Mutating a nanobody against an Actinomycetes helix-turn-helix protein

The target is a helix-turn-helix domain-containing protein from Actinomycetes: MSTRFLTIADVAEQLQLSAQAVRALIRTGDLPAIQVGARKLWRIEDQALEDYIQRQLASTRAMVAAGWGEDEEP

The starting nanobody, numbered sequentially and not by an antibody scheme, is: EVKLVESGGGLVQPGGSLRLSCAASGFTLSGYLVGWYRQTPGKQRDLVADILPNGRTHYGDSVKGRFTISRDNTKNTVYLQMNSLKPEDTAVYYCAAIRVFGARKAYWGQGTQVTVSS

A model of the two together, with the target as the first chain:
Amino acid sequence: MSTRFLTIADVAEQLQLSAQAVRALIRTGDLPAIQVGARKLWRIEDQALEDYIQRQLASTRAMVAAGWGEDEEP
Amino acid sequence: EVKLVESGGGLVQPGGSLRLSCAASGFTLSGYLVGWYRQTPGKQRDLVADILPNGRTHYGDSVKGRFTISRDNTKNTVYLQMNSLKPEDTAVYYCAAIRVFGARKAYWGQGTQVTVSS
Repeated sequence: MSTRFLTIADVAEQLQLSAQAVRALIRTGDLPAIQVGARKLWRIEDQALEDYIQRQLASTRAMVAAGWGEDEEP
Repeated sequence: EVKLVESGGGLVQPGGSLRLSCAASGFTLSGYLVGWYRQTPGKQRDLVADILPNGRTHYGDSVKGRFTISRDNTKNTVYLQMNSLKPEDTAVYYCAAIRVFGARKAYWGQGTQVTVSS
């Protein structure tokens, strides 16, 4: 593993989300995170981000298999 | 304005190769899960391969080892290299770009025919 913990900015870049959207994922529990230090900075473990990505991919692939998006025009 | 255009399909003999291209205009592919799906008449679309924004790939079992998906963000294009083609690979191949994180959005191309026949 080349990285063990990520910042909110790191996650936002990987997911193509705003920092505010990443904080929302943490708040809802969709993305497990911890706070470190006296300033309570958010840190996200590499594995927790990977697990989130895999859950979202599985859900998306299942929706497409069921026909999602086939009726939409480009 | 926004569209995906597949190209590179055609007729090929068994054992041959083709390279499909999926080019986007009006939006950038870099933040999308991009996938190839195929469909024969009367059947549902099957996932062939997809590629994440970060470059990770996934393949259907029937094409694993024969097909390679790749992404070139500088050309806003995704490719499917199809080797060792079989008659069973005959189908219309569709490209899709899907935003998986945040607001969900999907774009589909019109499809390109691939026919594998001697």

All structures here are computed, so every effect on binding drawn from them is a prediction and not a measurement.

The first mutant combines N54->S in the nanobody's CDR2 with R99->E in CDR3. It underperforms in silico against the starting design, which stays the reference, meaning the best design so far and the parent of the next mutant. N54 has no stable partner, whereas R99 hydrogen-bonds to the backbone of target Q16. The mutant cannot be placed reliably on the target, so its contacts are unknown. Glutamate reverses the charge and cannot donate a hydrogen bond as arginine does, a plausible cause, though the two mutations are not separated.

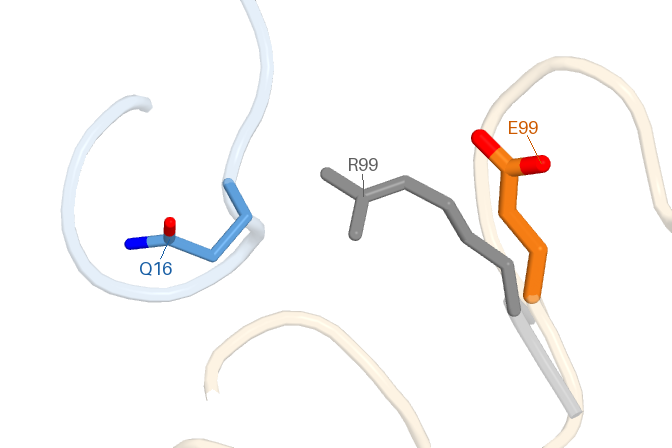
R99->E near target Q16, with the old side chain in gray, the new one in orange and the target in blue. Dashes in these pictures mark polar contacts in a single prediction; only those that persist from model to model count as bonds in the text.

With D50->I in CDR2 and V100->T in CDR3, predicted binding is reduced. In the reference, D50 forms a salt bridge with target R61, and V100 rests against target Q56 and T60. No trustworthy complex emerges for the mutant. Isoleucine removes the charge that pairs with R61, while threonine puts a hydroxyl where a methyl group sat, and either could be responsible.

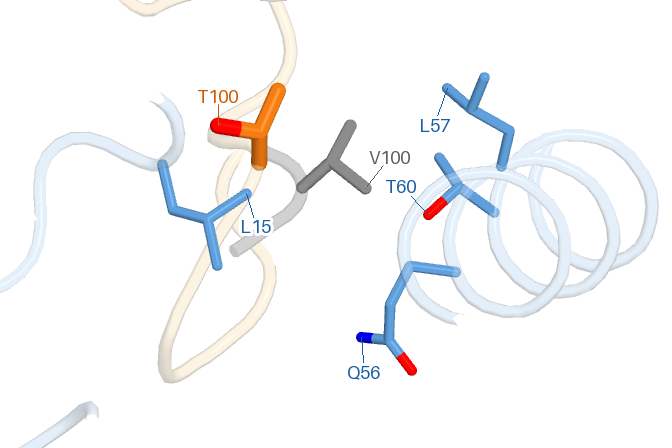
V100->T among target L15, Q56, L57 and T60, with the mutant laid onto the earlier design's pose.

R56->H, in CDR2, leaves predicted binding essentially unchanged. The arginine makes a salt bridge with target E50, and the shorter, mostly neutral histidine finds no lasting contact. That bridge therefore seems dispensable, as ion pairs often are when water can solvate both partners. A tie does not replace the reference, so R56 stays.

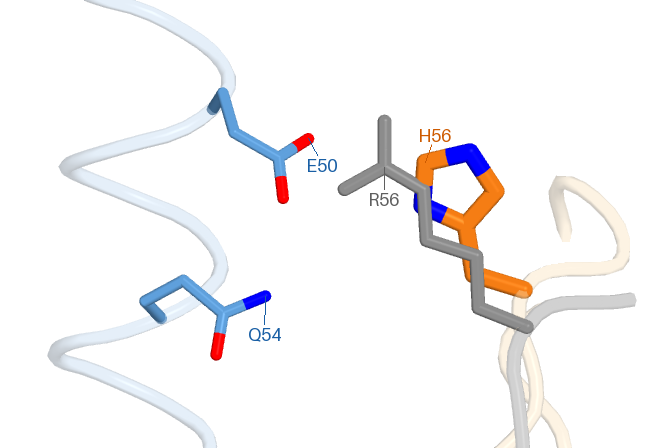
R56->H beside target E50 and Q54.

Pairing L33->Y in CDR1 with H58->D in CDR2 is predicted to be tolerated. Tyrosine keeps the leucine's contact with target L57 and extends to target T60, while aspartate replaces packing against target R61 with a salt bridge. Nanobody W108 also picks up target E70. The added contacts bring no net gain, perhaps because stripping water from polar groups costs about as much as the new interactions return. Neither mutation is kept.

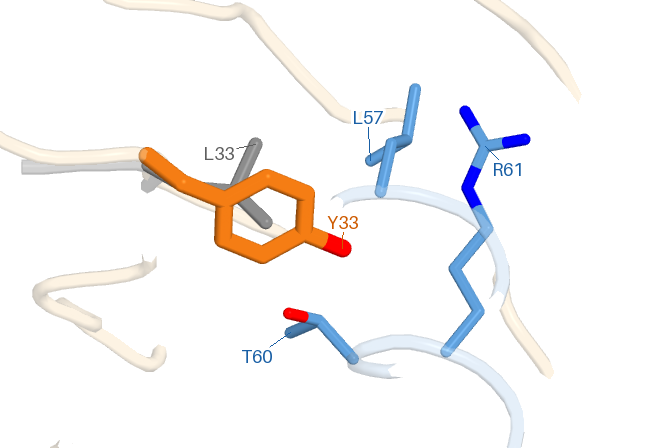
L33->Y with target L57, T60 and R61.

The CDR3 mutations R99->Q and R104->P together perform on a par with the reference in silico and are set aside. Position 99 loses its hydrogen bond to the backbone of target Q16. Position 104 loses its bond to target T60, but proline still lies against target W68, and nanobody H58 gains a hydrogen bond to target R61. Neither arginine appears essential. The setback with N54->S and R99->E may thus owe more to the negative charge, or to the serine, than to a missing hydrogen bond.

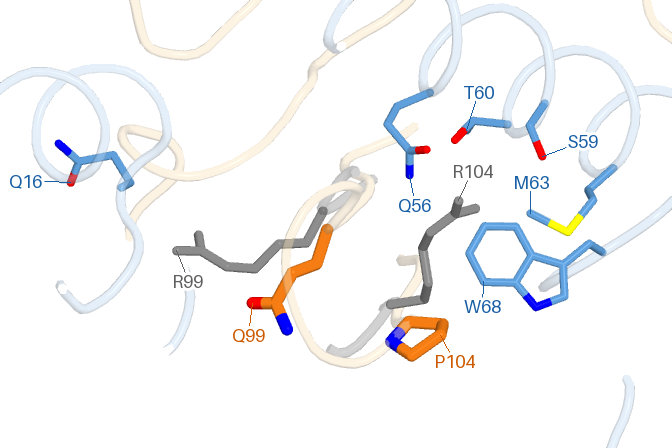
R104->P and R99->Q with target Q16, Q56, S59, T60, M63 and W68.

After H58->N in CDR2, predicted binding is unchanged, and the reference stands. Histidine packs against target R61, which the smaller asparagine only grazes, and nanobody V100 loses its contact with target T60. The interface apparently absorbs this much loosening.

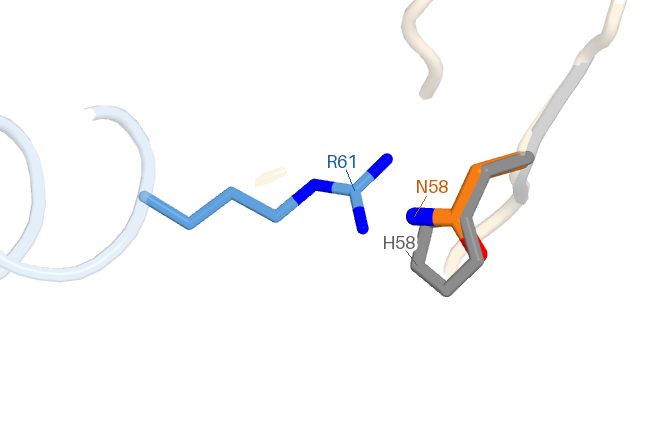
H58->N next to target R61, with the old binder laid onto the new pose.

F101->S, in CDR3, is predicted to diminish binding. The phenylalanine sits among target L15, L17, Y52, I53 and Q56, a mostly hydrophobic pocket formed by two separate stretches of the chain. With serine, modelling finds no dependable binding arrangement. A small polar side chain would leave those surfaces uncovered, which suggests that the ring serves as an anchor.

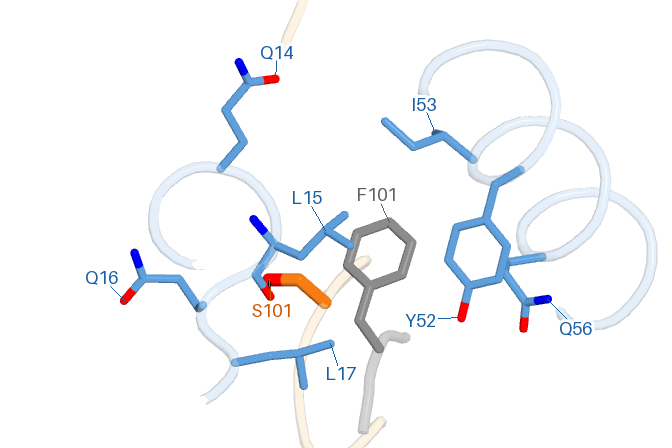
F101->S among target Q14, L15, Q16, L17, Y52, I53 and Q56.

A mutant carrying R99->S and G102->V, both in CDR3, matches the reference in silico and is not carried forward. Serine gives up the hydrogen bond to the backbone of target Q16, while valine packs against target L17, which glycine hardly reaches. A loss and a gain may cancel, or both may be too small to matter.

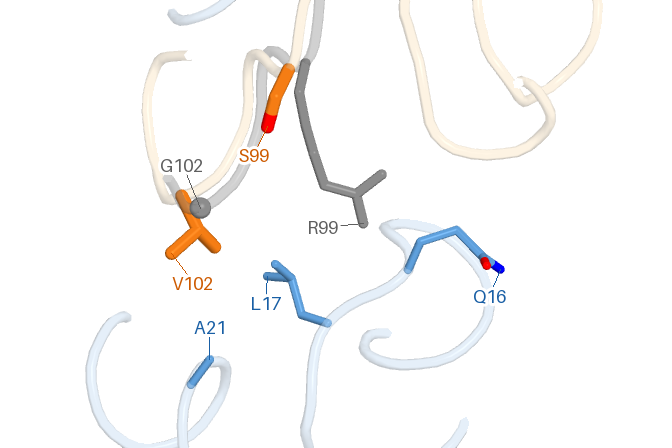
G102->V and R99->S with target Q16, L17 and A21.

Combining G31->H in CDR1 with F101->I in CDR3 is predicted to be damaging. G31 only skims target Q16, whereas F101 fills the pocket around target L15, L17 and Y52. The mutant's position on the target is uncertain. Isoleucine is hydrophobic, but it is branched and shorter than phenylalanine, so it may fit the pocket poorly. The added bulk of histidine could also contribute.

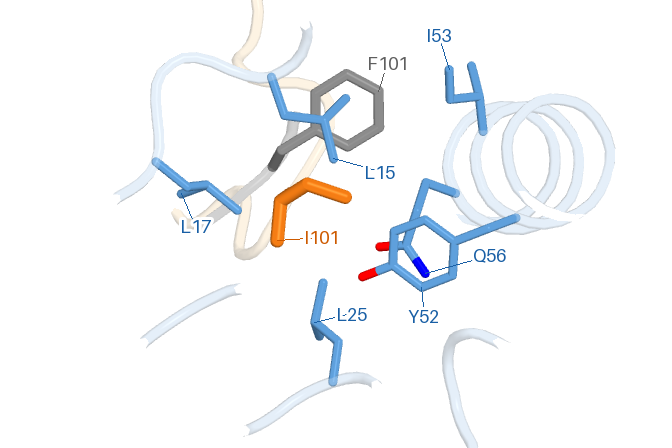
F101->I surrounded by target L15, L17, L25, Y52, I53 and Q56.

A106->V, in CDR3, is predicted to boost binding, and this mutant becomes the reference. Both alanine and valine pack against W68, in a loop of the target. The partner is the same, but valine's two extra methyl groups probably cover more of the broad indole ring. Because the mutation comes alone, the gain can be assigned to it.

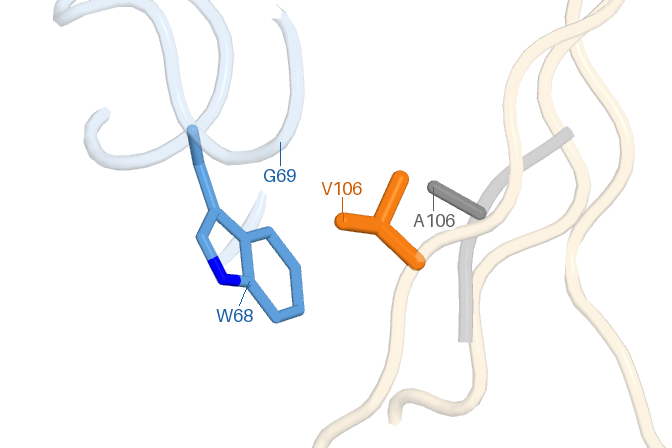
A106->V beside target W68 and G69.

With F101->V in CDR3, predicted binding is sharply reduced. No reliable complex remains to compare with the phenylalanine's packing against target L15, L17, Y52, I53 and Q56. This single mutation keeps the position nonpolar, so hydrophobicity alone seems insufficient. Taken with the serine and isoleucine mutants, it suggests that the pocket needs the reach and flat shape of the ring.

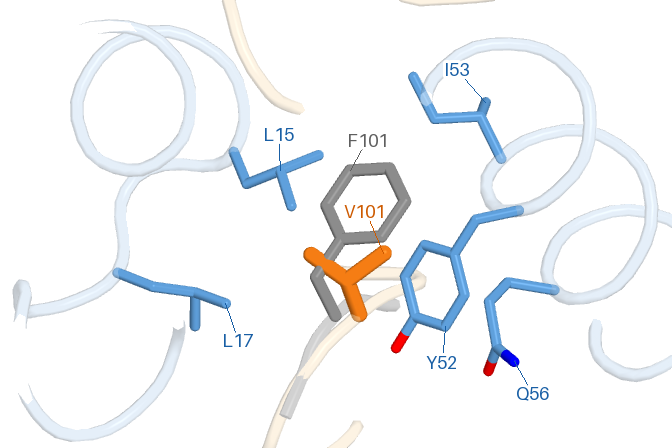
F101->V among target L15, L17, Y52, I53 and Q56.

The CDR3 pair I98->W and V106->I underperforms in silico. In the reference, I98 lies against target T60 and W68, and V106 shares that tryptophan. The mutant does not settle convincingly on the target. Both mutations add volume around the same target side chain, so crowding is a reasonable guess, although neither can be blamed individually.

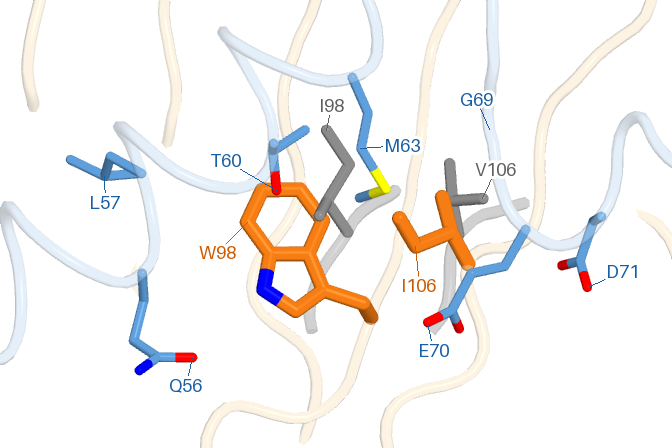
V106->I and I98->W with target Q56, L57, T60, M63, G69, E70 and D71.

H58->S, in CDR2, is predicted to be tolerated, and the reference keeps its histidine. Serine trades packing against target R61 for a hydrogen bond to it, and nanobody R104 recovers the bond to target T60 seen in the starting design. Aspartate, asparagine and serine have now all appeared at position 58 without a net cost, so the site seems permissive.

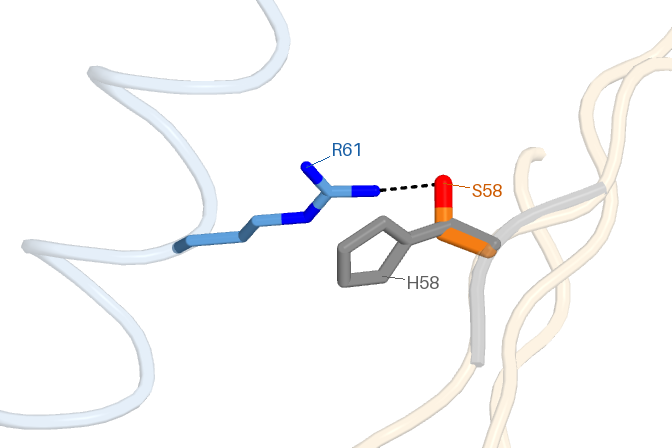
H58->S next to target R61.

Together, P53->F in CDR2 and K105->H in CDR3 outperform the reference in silico by a wide margin, and both are carried forward with V106. Proline touches target Q16, whereas phenylalanine spreads across target Q14, L15 and Q16. Position 105 only brushes target W68, before and after. Elsewhere, nanobody V100 gains packing against target L57, and R104 hydrogen-bonds to target T60. The broader aromatic contact is the likelier source of the gain, and removing proline may also let CDR2 adjust, but no mutant tests either mutation alone.

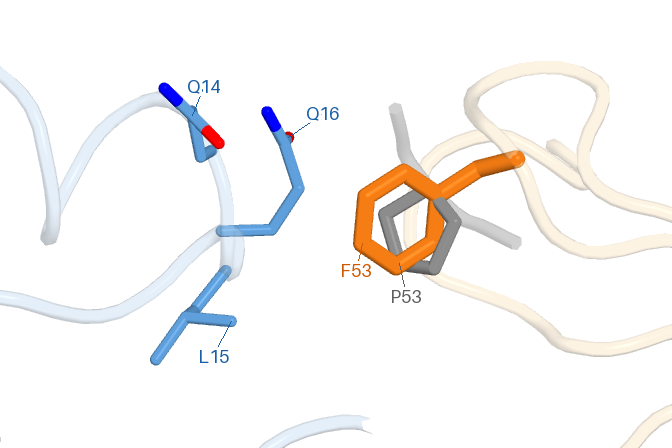
P53->F alongside target Q14, L15 and Q16.

Predicted binding is unchanged by A103->E in CDR3, which is not retained. Neither alanine nor glutamate makes a persistent contact with the target. The side chain probably faces solvent, where a new charge is easy to accommodate even two residues from the nanobody's F101.

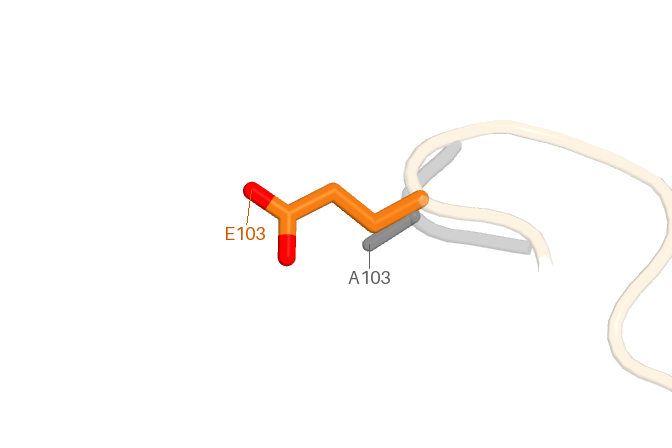
A103->E, with no target residue close enough to be drawn.

The CDR2 mutations N54->G and H58->Y are jointly predicted to be advantageous, and both enter the reference. Position 54 has no stable partner in either form, and tyrosine packs against target R61 as histidine did. The contacts shift elsewhere: nanobody L52 gains packing with target L57, R56 reaches target I53, and R99 hydrogen-bonds to the backbone of target L15. Meanwhile nanobody F53 lets go of target Q16, and V100 loses its packing with target Q56 and L57. The larger ring may support the target's arginine better, and glycine may let the loop resettle, but their shares of the gain are unknown.

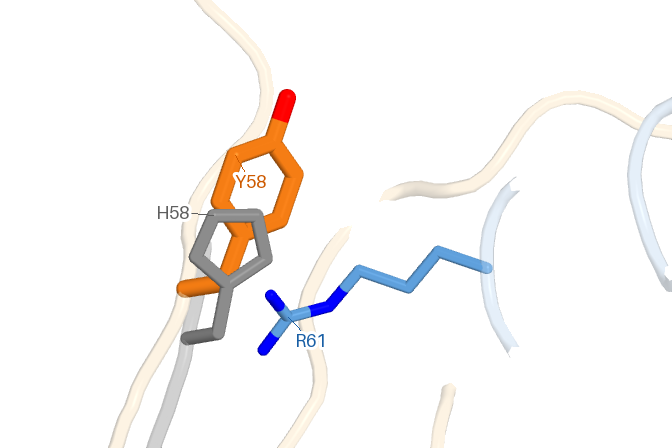
H58->Y next to target R61.

Introducing I98->D and R104->F into CDR3 is predicted to diminish binding greatly. In the reference, both residues pack against target W68. I98 also rests on target T60, and R104 hydrogen-bonds to target S59 and T60. The mutant yields no credible bound structure. Aspartate would put a charge into a largely nonpolar contact, and phenylalanine cannot make the arginine's hydrogen bonds. Since an earlier mutant tolerates proline at 104, suspicion leans toward the aspartate, though a bulky ring could cause trouble of its own.

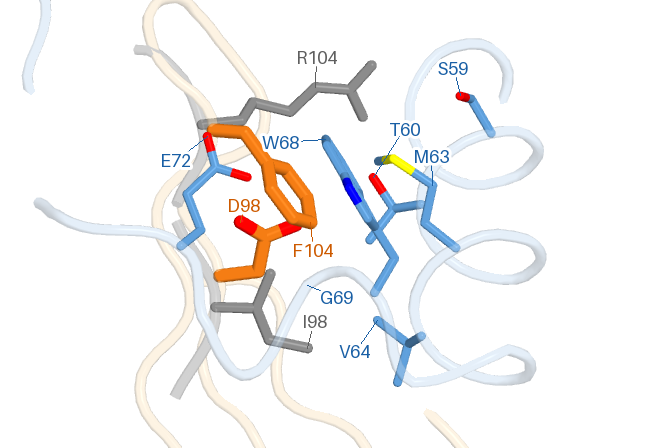
R104->F and I98->D with target S59, T60, M63, V64, W68, G69 and E72.

When G102->P and H105->R are made together in CDR3, predicted binding is severely reduced. G102 makes only glancing contact with target L17, as does H105 with target W68, and the mutant cannot be positioned with confidence, so the contacts do not explain the loss. Proline might distort the backbone that presents nanobody F101, in a way the tolerated valine does not, but an effect of the arginine cannot be excluded.

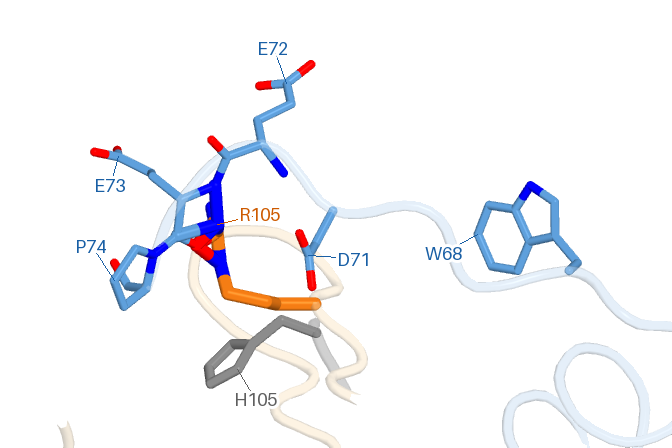
H105->R near target W68, D71, E72, E73 and P74.

The best design overall carries P53->F, N54->G, H58->Y, K105->H and A106->V. Its interface is modelled with confidence, and it far outperforms the starting nanobody in silico. Its sequence is: EVKLVESGGGLVQPGGSLRLSCAASGFTLSGYLVGWYRQTPGKQRDLVADILFGGRTYYGDSVKGRFTISRDNTKNTVYLQMNSLKPEDTAVYYCAAIRVFGARHVYWGQGTQVTVSS

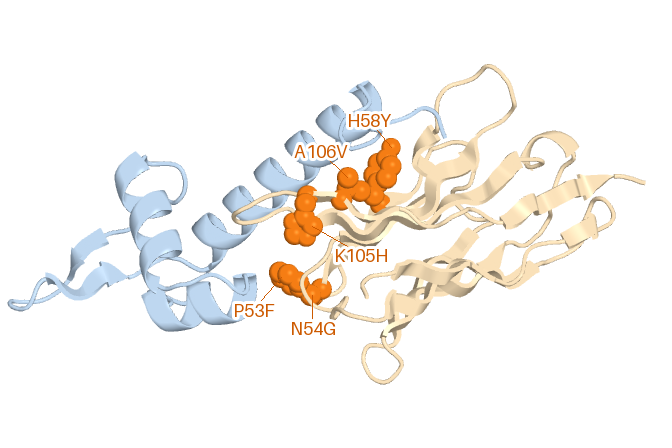
The whole final complex, with the target in pale blue, the nanobody in pale orange and the side chains that differ from the start as orange spheres.

The predictions favor a binder whose CDR3 covers two hydrophobic sites on this target. The pocket formed by target L15, L17, Y52, I53 and Q56 takes phenylalanine at nanobody position 101, and every mutant with a smaller residue there underperforms in silico. Around target W68, the preference is for medium-sized nonpolar side chains, with isoleucine at 98 and valine at 106. Along the target's helix, nanobody L33 and L52 cover target L57, V100 meets target T60, and the framework residues Y37 and W108 cover target V64.

In CDR2, the favored combination is phenylalanine at 53, glycine at 54 and tyrosine at 58, with D50 keeping its salt bridge to target R61, although the evidence for each of these choices, as for histidine at 105, comes from paired mutations. Nanobody positions 56, 58, 99, 103 and 104 accept at least some substitutions, and an extra hydrogen bond or salt bridge does not reliably improve predicted binding. The clearest thing to avoid is shrinking F101. With less certainty, the predictions also argue against negative charge at 98 or 99, enlarging 98 and 106 together, removing the charge at 50 while making 100 polar, and proline at 102.